Engineer: The target is a thioredoxin family protein from Micrococcales: MAVELLIWSGCPSHDDARTRLRETLDALGRTDEPIEERWVESEGDAAALGFIGSPTIRVDGVEVVPFDEGEPTGLTCRVYLTRAGKYSPLPDRDDLREGLERLLTSR

The starting design is a 71-residue minibinder: NYEFVINLLKNRKDLREKIEEYFKKIKKAKSEKEKFELFQELFEELRENIDKEKDAKELYKFLLKLYYSLQ

Backbone model:
């Protein structure tokens, strides 16, 4: 299994995203789970990867946090909707935890 | 390409002034937490002028781009 962090240099949330992802994995008892970072720097790569914005988090190619179908791919900042109903440049902590827990513990 | 946001702001001087006011406060704020809280407050006030979720997301991306340009 591979936990991937897909990021674009034009959206400087990547340090905060990395920190939140590490903290969430650690809280799940996955302190030795590596994070594979992938920098997405061309529109062609964004299209090929189905990248809808930075940051994107996947486990074995599966999106950890749900997204609306039809979101365009591209070099852009991703907009997340938190459980409080607010937009955020980072995934909701509870959505992230539950998605990681589901995908990393599926048998 | 931000077409909705550009049209909205062309027609609403009060919203343009609100953006300017908030970004002045953001520049003066002493912590990243306070800066982001002000940014989020600005978006929530502007969001009241937008019906469609697609357009609200476009506005958020636009404002976020401005916010990051100050970093």
């Amino acid at each position: 299994m591979a936990v991937e962090l897909l990021i674009w240099s034009g959206c400087p949330s990547h340090d905060d995203a990395r920190t939140r992802l590490r903290e969430t994995l650690d809280a799940l008892g996955r302190t030795d789970e590596p994070i594979e970072e992938r920098w997405v720097e061309s529109e062609g790569d964004a299209a090929a990867l189905g990248f809808i914005g930075s940051p994107t988090i996947r486990v074995d190619g599966v999106e950890v946090v749900p997204f609306d179908e039809g979101e365009p791919t591209g070099l852009t900042c991703r907009v997340y909707l938190t459980r409080a109903g607010k937009y955020s440049p980072l995934p909701d902590r509870d959505d992230l935890r539950e998605g990681l827990e589901r995908l990393l513990t599926s048998r | 390409n931000y077409e909705f946001v550009i049209n909205l702001l062309k027609n609403r001087k009060d919203l343009r002034e609100k953006i300017e006011e908030y970004f002045k406060k953001i520049k003066k704020a002493k912590s990243e937490k306070e800066k982001f809280e002000l940014f989020q407050e600005l978006f929530e006030e502007l969001r009241e002028n937008i019906d469609k979720e697609k357009d609200a997301k476009e506005l958020y991306k636009f404002l976020l781009k401005l916010y990051y340009s100050l970093q």

How does it sit?

Analyst: Every structure and outcome here is computed, and none is measured by experiment. The binder's third and fourth helices meet a site made mostly of loops. Its Phe43, Arg47, Ala56, Lys57 and Tyr60 surround the target's Tyr87, while its Phe36, Leu64 and Tyr68 cover a stretch including the target's Pro89, Cys77 and Pro12. Binder Lys57 also forms salt bridges with target Asp68 and Glu71.

Engineer: The first candidate is E44T/K61F. Binder Glu44 grazes target Lys86, and binder Lys61 rests on target Val79. My claim is that this variant binds better than the start. Agree or disagree?

Analyst: Disagree; it is predicted to bind far worse. It has no reliable placement on the target, so contacts cannot show which mutation is responsible.

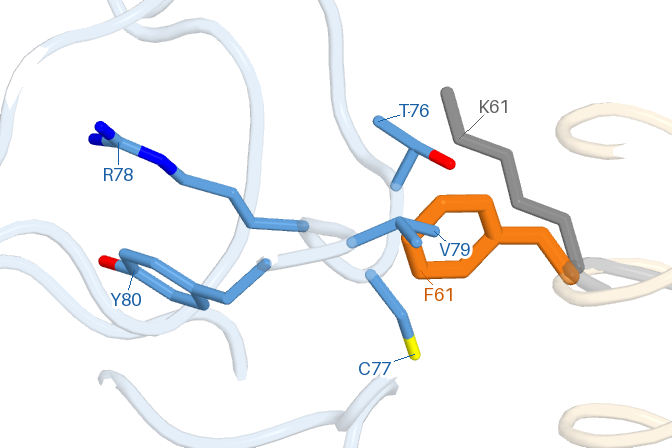
K61F near target Cys77 and Val79, laid onto the earlier pose, with the old side chain gray, the new one orange and target residues blue. The close-ups each come from a single predicted structure, whose polar contacts are dashed; the text goes by what most predictions agree on, which may be fewer bonds.

Engineer: Can you tell me whether E48P/E53K damages the interface? Binder Glu48 has no lasting contact, and binder Glu53 just brushes target Tyr87.

Analyst: No, it likely benefits binding, and both mutations carry forward into the best design so far. Binder Lys53 forms a salt bridge with target Asp68, while binder Pro48 stays out of contact. Reversing the charge beside an aspartate plausibly helps, though neither mutation is tried alone.

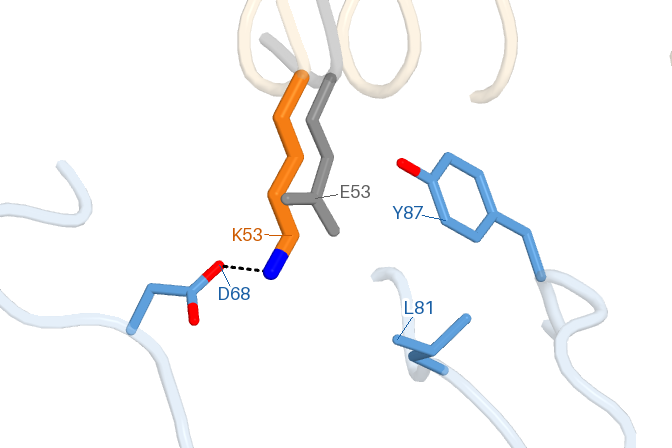
E53K with target Asp68, Leu81 and Tyr87.

Engineer: Binder Ala56 lies against target Tyr87, and binder Lys61 against target Val79. Does the new design bind better with A56W/K61Y?

Analyst: No, the prediction is far worse. Binder Trp56 touches target Val79 and Tyr87, and binder Tyr61 meets target Pro12 and Cys77. The pose shifts, and binder Lys57 loses target Asp68 and Tyr87. The added bulk may push the helix out of position.

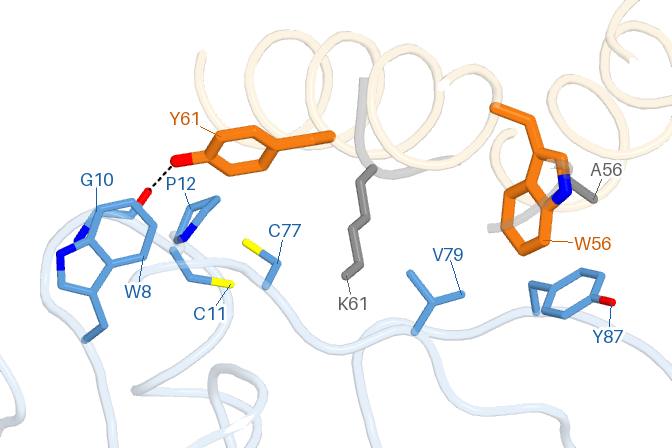
A56W/K61Y with target Pro12, Cys77, Val79 and Tyr87.

Engineer: Binder Asn11, in the first helix, makes no regular contact. So if I introduce N11E, does binding go down?

Analyst: No, predicted binding holds steady. The glutamate also stays clear of the target, which probably explains it. We keep the asparagine.

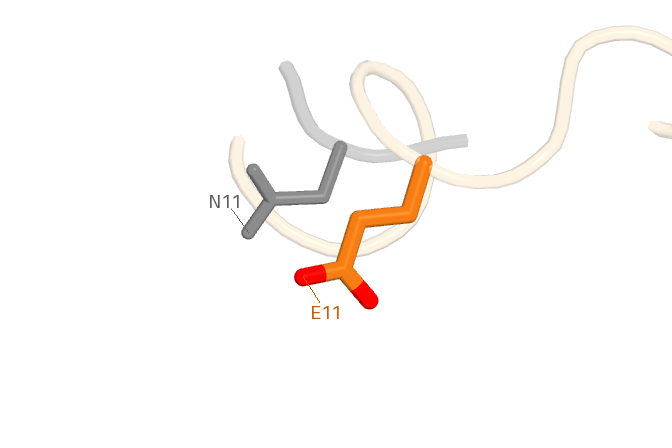
N11E, with no target residue close enough to draw.

Engineer: Binder Tyr60 contacts target Val79, Tyr87, Ser88 and Pro89, and hydrogen-bonds to the Tyr87 backbone. Binder Tyr68 covers target Pro12 and Cys77. I claim Y60H/Y68W beats the best design so far. Agree?

Analyst: Disagree; modelled binding is much worse. Binder His60 keeps target Tyr87 and Ser88 but loses the rest, including the hydrogen bond. Binder Trp68 trades target Cys77 for Ser13. Both remain aromatic, so ring size and shape may matter, but the blame cannot be divided.

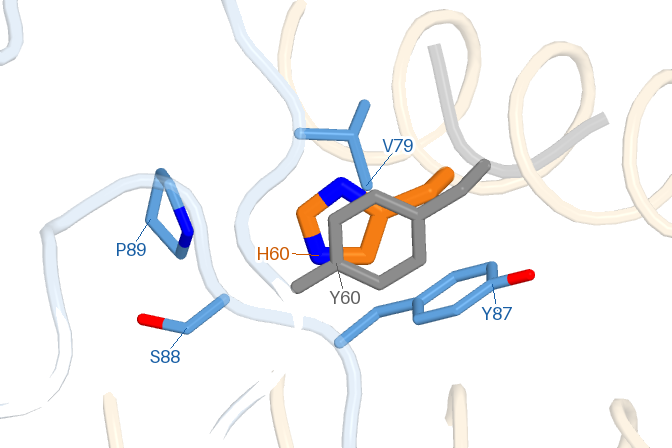
Y60H with target Val79, Tyr87, Ser88 and Pro89.

Engineer: Binder Gln40 and Arg47 hydrogen-bond to the backbone of target Tyr87 and Gly85, respectively. Would Q40Y/R47F damage the interface?

Analyst: Yes, binding likely suffers. Binder Tyr40 leans on target Lys86 and Tyr87, but binder Phe47 finds no partner, and both hydrogen bonds go. Salt bridges appear elsewhere, while those to target Asp68 vanish. The rings seem poor substitutes for polar groups along this stretch of backbone.

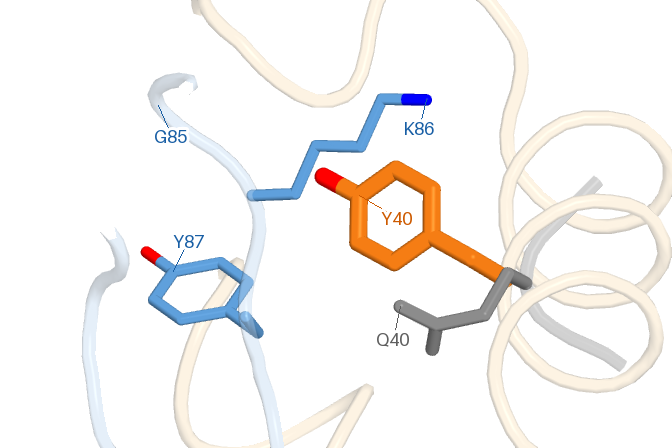
Q40Y with target Gly85, Lys86 and Tyr87.

Engineer: Binder Lys53 pairs with target Asp68. Does the binder do better with K53L?

Analyst: No, it is expected to bind far worse, and no dependable pose emerges. Leucine cannot form a salt bridge, and a hydrophobic side chain probably suits this charged neighborhood badly.

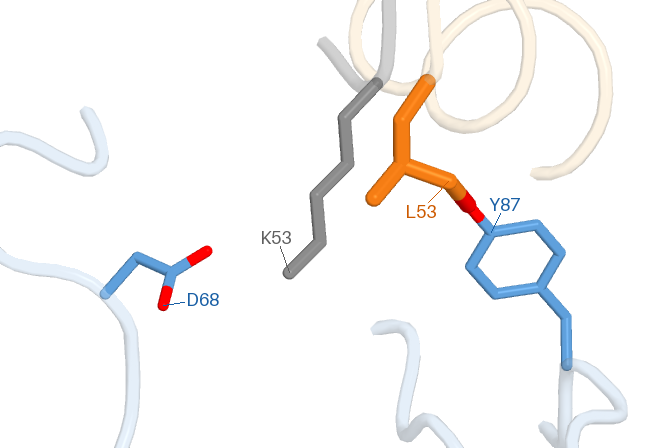
K53L with target Asp68 and Tyr87.

Engineer: Binder Tyr60 spans target Val79 and Tyr87 through Pro89. If I introduce Y60V alone, does binding go down?

Analyst: Yes, predicted binding drops sharply, and the binder's placement becomes uncertain. Valine has neither the ring nor the hydroxyl, so it presumably leaves the center of the interface unfilled.

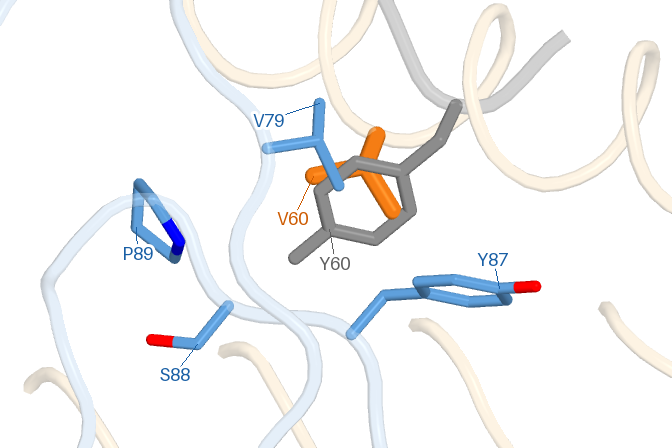
Y60V with target Val79, Tyr87, Ser88 and Pro89.

Engineer: Binder Lys57 bridges to target Asp68 and Glu71 and touches Tyr87; binder Tyr68 sits on target Pro12 and Cys77. My claim is that K57I/Y68R is an improvement. Agree or disagree?

Analyst: Disagree; it is computed to bind far worse. Binder Ile57 touches target Val79 and Tyr87 but forms no salt bridges. Binder Arg68 hydrogen-bonds to the backbone of target Ser9 and Gly10 and keeps Pro12, but leaves Cys77. Those new bonds apparently cannot cover the losses.

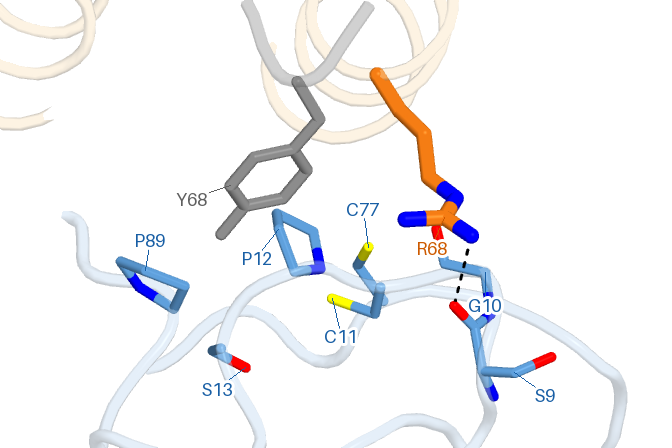
Y68R with target Ser9, Gly10, Pro12 and Cys77.

Engineer: Can you tell me whether K53R/Y60W harms the interface? It replaces the binder lysine paired with target Asp68 and the tyrosine bonded to target Tyr87.

Analyst: Yes, binding likely suffers badly, with no trustworthy pose. Arginine keeps the charge and tryptophan stays aromatic, but both are larger. Fit may be the problem at either position.

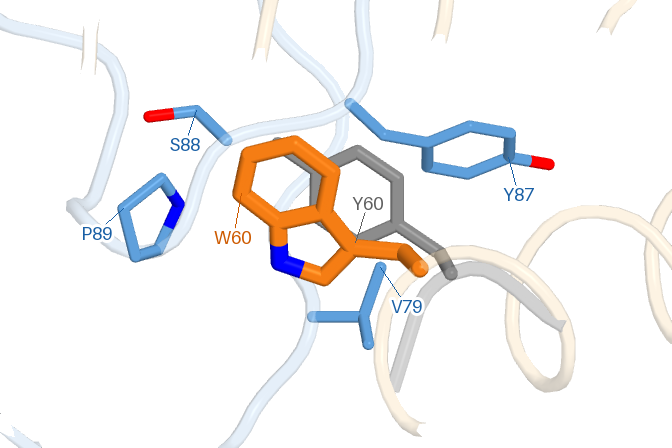
Y60W with target Val79, Tyr87, Ser88 and Pro89.

Engineer: Does the binder bind better with K53Y/Y60K, which replaces those same partners of target Asp68 and Tyr87?

Analyst: No, far worse by prediction, and again the pose is unresolved. The pair removes a positive charge near the aspartate and puts one on a largely nonpolar patch. Either could be costly.

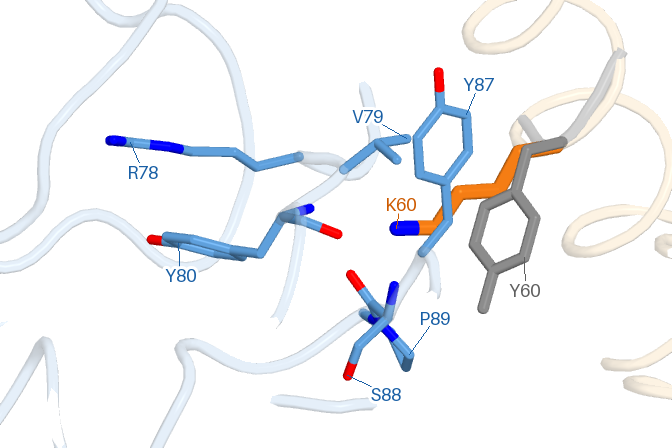
Y60K laid onto the earlier pose, with target Val79, Tyr87 and Pro89.

Engineer: Binder Lys10 stays off the target, while binder Phe43 lies against target Tyr87. So with K10Y/F43W, does binding go down?

Analyst: Yes, it drops steeply in the prediction. Binder Tyr10 makes no lasting contact, and binder Trp43 still meets target Tyr87. However, the binder's Arg47, Tyr60 and Tyr68 lose the target's Gly85, Pro89 and Cys77, respectively. The larger ring may disturb its neighbors, though it is not tested alone.

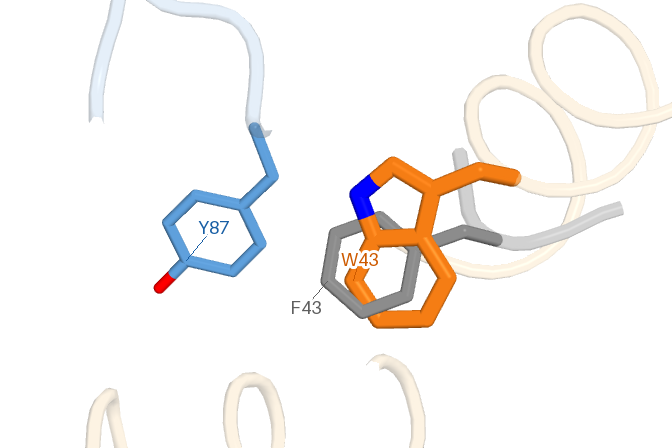
F43W with target Tyr87.

Engineer: Next is F43L/K53R, where the old binder residues contact target Tyr87 and Asp68, respectively. I claim it binds better than the best design so far. Agree?

Analyst: Disagree; it is expected to bind much worse, without a credible pose. Losing the ring beside target Tyr87 could matter. So could the arginine, but it only appears alongside other mutations.

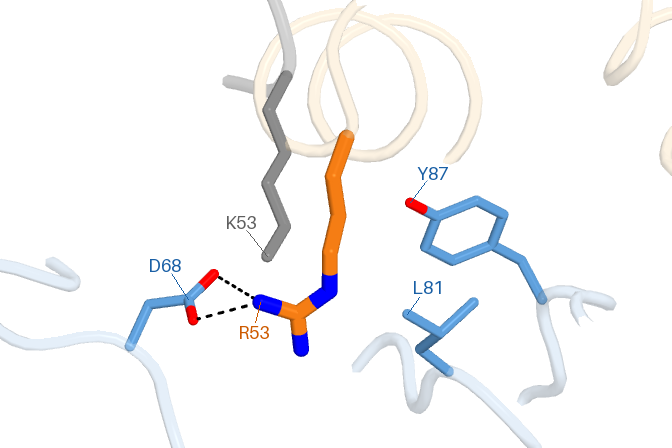
K53R with target Asp68, Leu81 and Tyr87.

Engineer: Would Y68R by itself damage the interface? The binder's tyrosine covers target Pro12 and Cys77.

Analyst: Yes, binding likely suffers greatly. The arginine touches only target Gly10, and binder Tyr60 loses its hydrogen bond to target Tyr87. This mutation is thus enough for a large predicted loss without K57I. A tyrosine ring seems to match that proline and cysteine surface better than a flexible, charged chain.

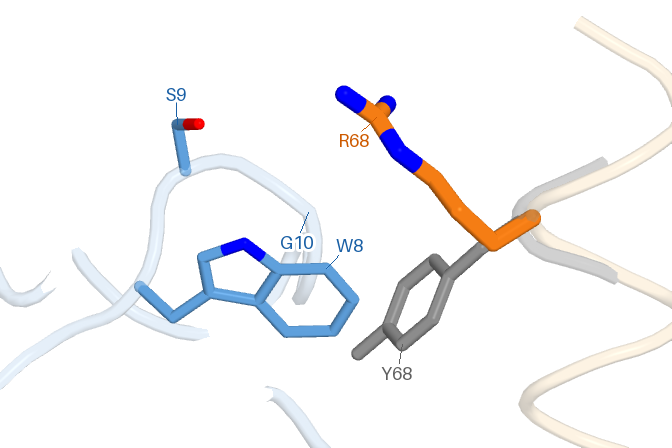
Y68R with target Trp8, Ser9 and Gly10, the old binder laid onto the new pose.

Engineer: Binder Lys61 touches target Val79, and binder Leu64 touches target Cys77. Is binding better with K61E/L64F?

Analyst: No, it is modelled as far worse. Binder Glu61 hydrogen-bonds to target Thr76, and binder Phe64 reaches target Cys11, Cys77 and Pro89. But the pose moves, separating the binder's Arg47, Ala56 and Lys57 from the target's Gly85, Tyr87 and Asp68, respectively. The local gains seem to come at the expense of the wider fit.

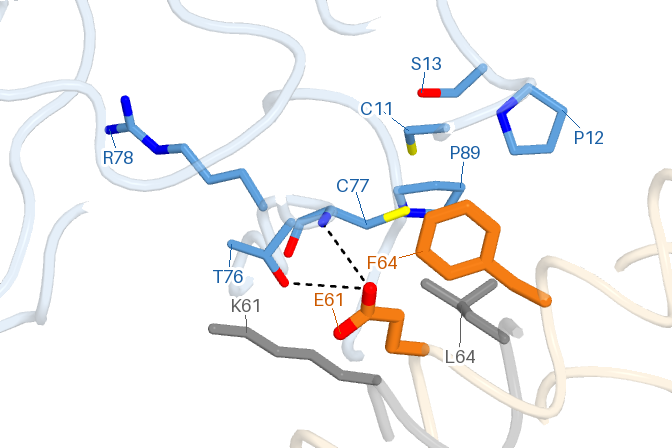
K61E/L64F with target Cys11, Thr76, Cys77 and Pro89.

Engineer: Binder Arg47 hydrogen-bonds to the backbone of target Gly85. If I introduce R47W, does binding go down?

Analyst: Yes, predicted binding drops. The tryptophan makes no consistent contact, like the earlier phenylalanine here. A long, flexible hydrogen-bond donor probably reaches that backbone more easily than a rigid ring.

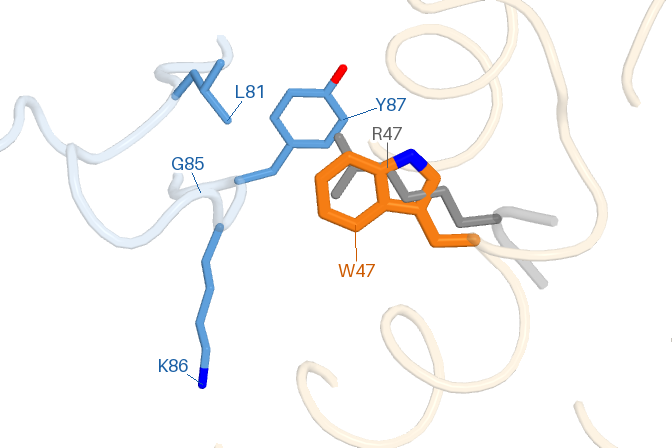
R47W with target Gly85, Lys86 and Tyr87.

Engineer: Binder Leu64 rests against target Cys77. My claim is that L64N makes a better binder. Agree or disagree?

Analyst: Disagree; the computed binding is far worse. The asparagine only skims target Cys77 and Pro89, and binder Tyr60 loses both target Pro89 and its hydrogen bond to target Tyr87. Leucine likely supplies a nonpolar fit that also steadies the tyrosine one helical turn away.

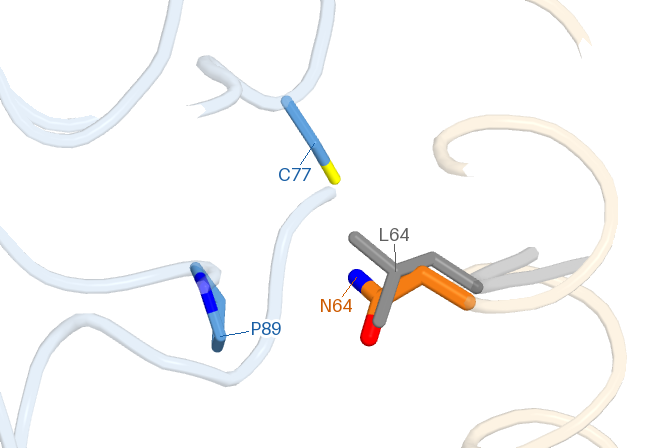
L64N with target Cys77 and Pro89.

Engineer: Binder Lys65 has no persistent contact. Can you tell me whether K65N damages the interface?

Analyst: No, it likely benefits binding, and it joins the best design so far. Binder Asn65 hydrogen-bonds to target Thr76 and the Cys77 backbone, and nestles against Cys77. A short amide seems well matched to this loop. Binder Lys61 gains target Thr76, and binder Lys53 trades its salt bridge for a backbone hydrogen bond to target Tyr87. Binder Gln40 and Arg47 lose their hydrogen bonds, so those are apparently dispensable in this arrangement.

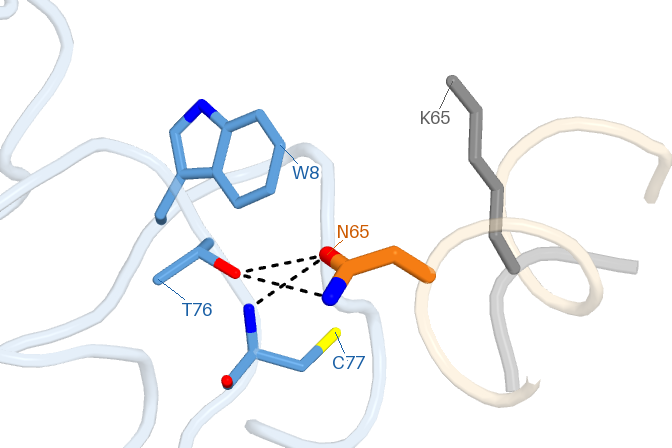
K65N with target Trp8, Thr76 and Cys77.

Engineer: Binder Lys61 now lies against target Thr76 and Val79. Does this design bind better with K61Y?

Analyst: No, the prediction is far worse. The tyrosine only grazes target Cys77. Binder Gln40 regains its hydrogen bond, but the binder loses those from Asn65 to the target's Cys77 backbone and from Lys53 to target Tyr87, along with the Lys57 bridge to target Asp68. Lysine's slender chain probably fits where a ring cannot, consistent with the earlier candidates carrying rings here.

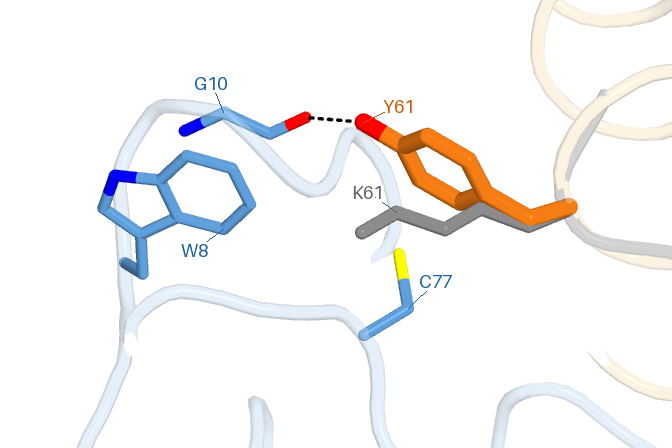
K61Y with target Trp8, Gly10 and Cys77, the old binder laid onto the new pose.

Engineer: Which design is best overall?

Analyst: The one carrying E48P/E53K/K65N, which is predicted to bind far better than the start and has a confidently modelled interface: NYEFVINLLKNRKDLREKIEEYFKKIKKAKSEKEKFELFQELFEELRPNIDKKKDAKELYKFLLNLYYSLQ

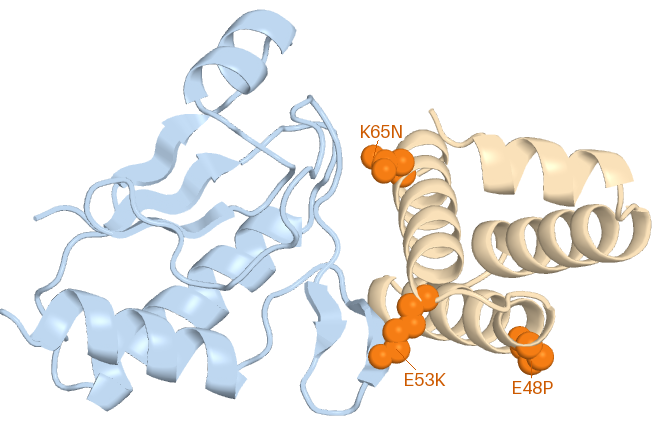
The final complex, with the target pale blue, the binder pale orange and the side chains that differ from the start as orange spheres.

Engineer: So what does this target want from a binder?

Analyst: The predictions favor a closely fitted fourth helix. On the binder, that means Tyr60 for its ring and hydrogen bond at target Tyr87, nonpolar Leu64 over target Cys77 and Pro89, and Tyr68 against target Cys11, Pro12 and Cys77. Binder Asn65 supplies a short polar group for target Thr76 and the Cys77 backbone.

They also favor binder lysines at 53, near target Asp68 and Tyr87, and at 61, across target Thr76 and Val79. Binder Lys57 bridges to the target's acidic pair and binder Phe43 flanks target Tyr87, though both are only changed in combination. Binder Phe36, on target Pro89, is never varied.

On the binder, the predictions argue against rings at 47 or 61, leucine at 53, valine at 60, asparagine at 64 and arginine at 68. Added bulk also calls for caution, since its new contacts here often come with the loss of existing ones.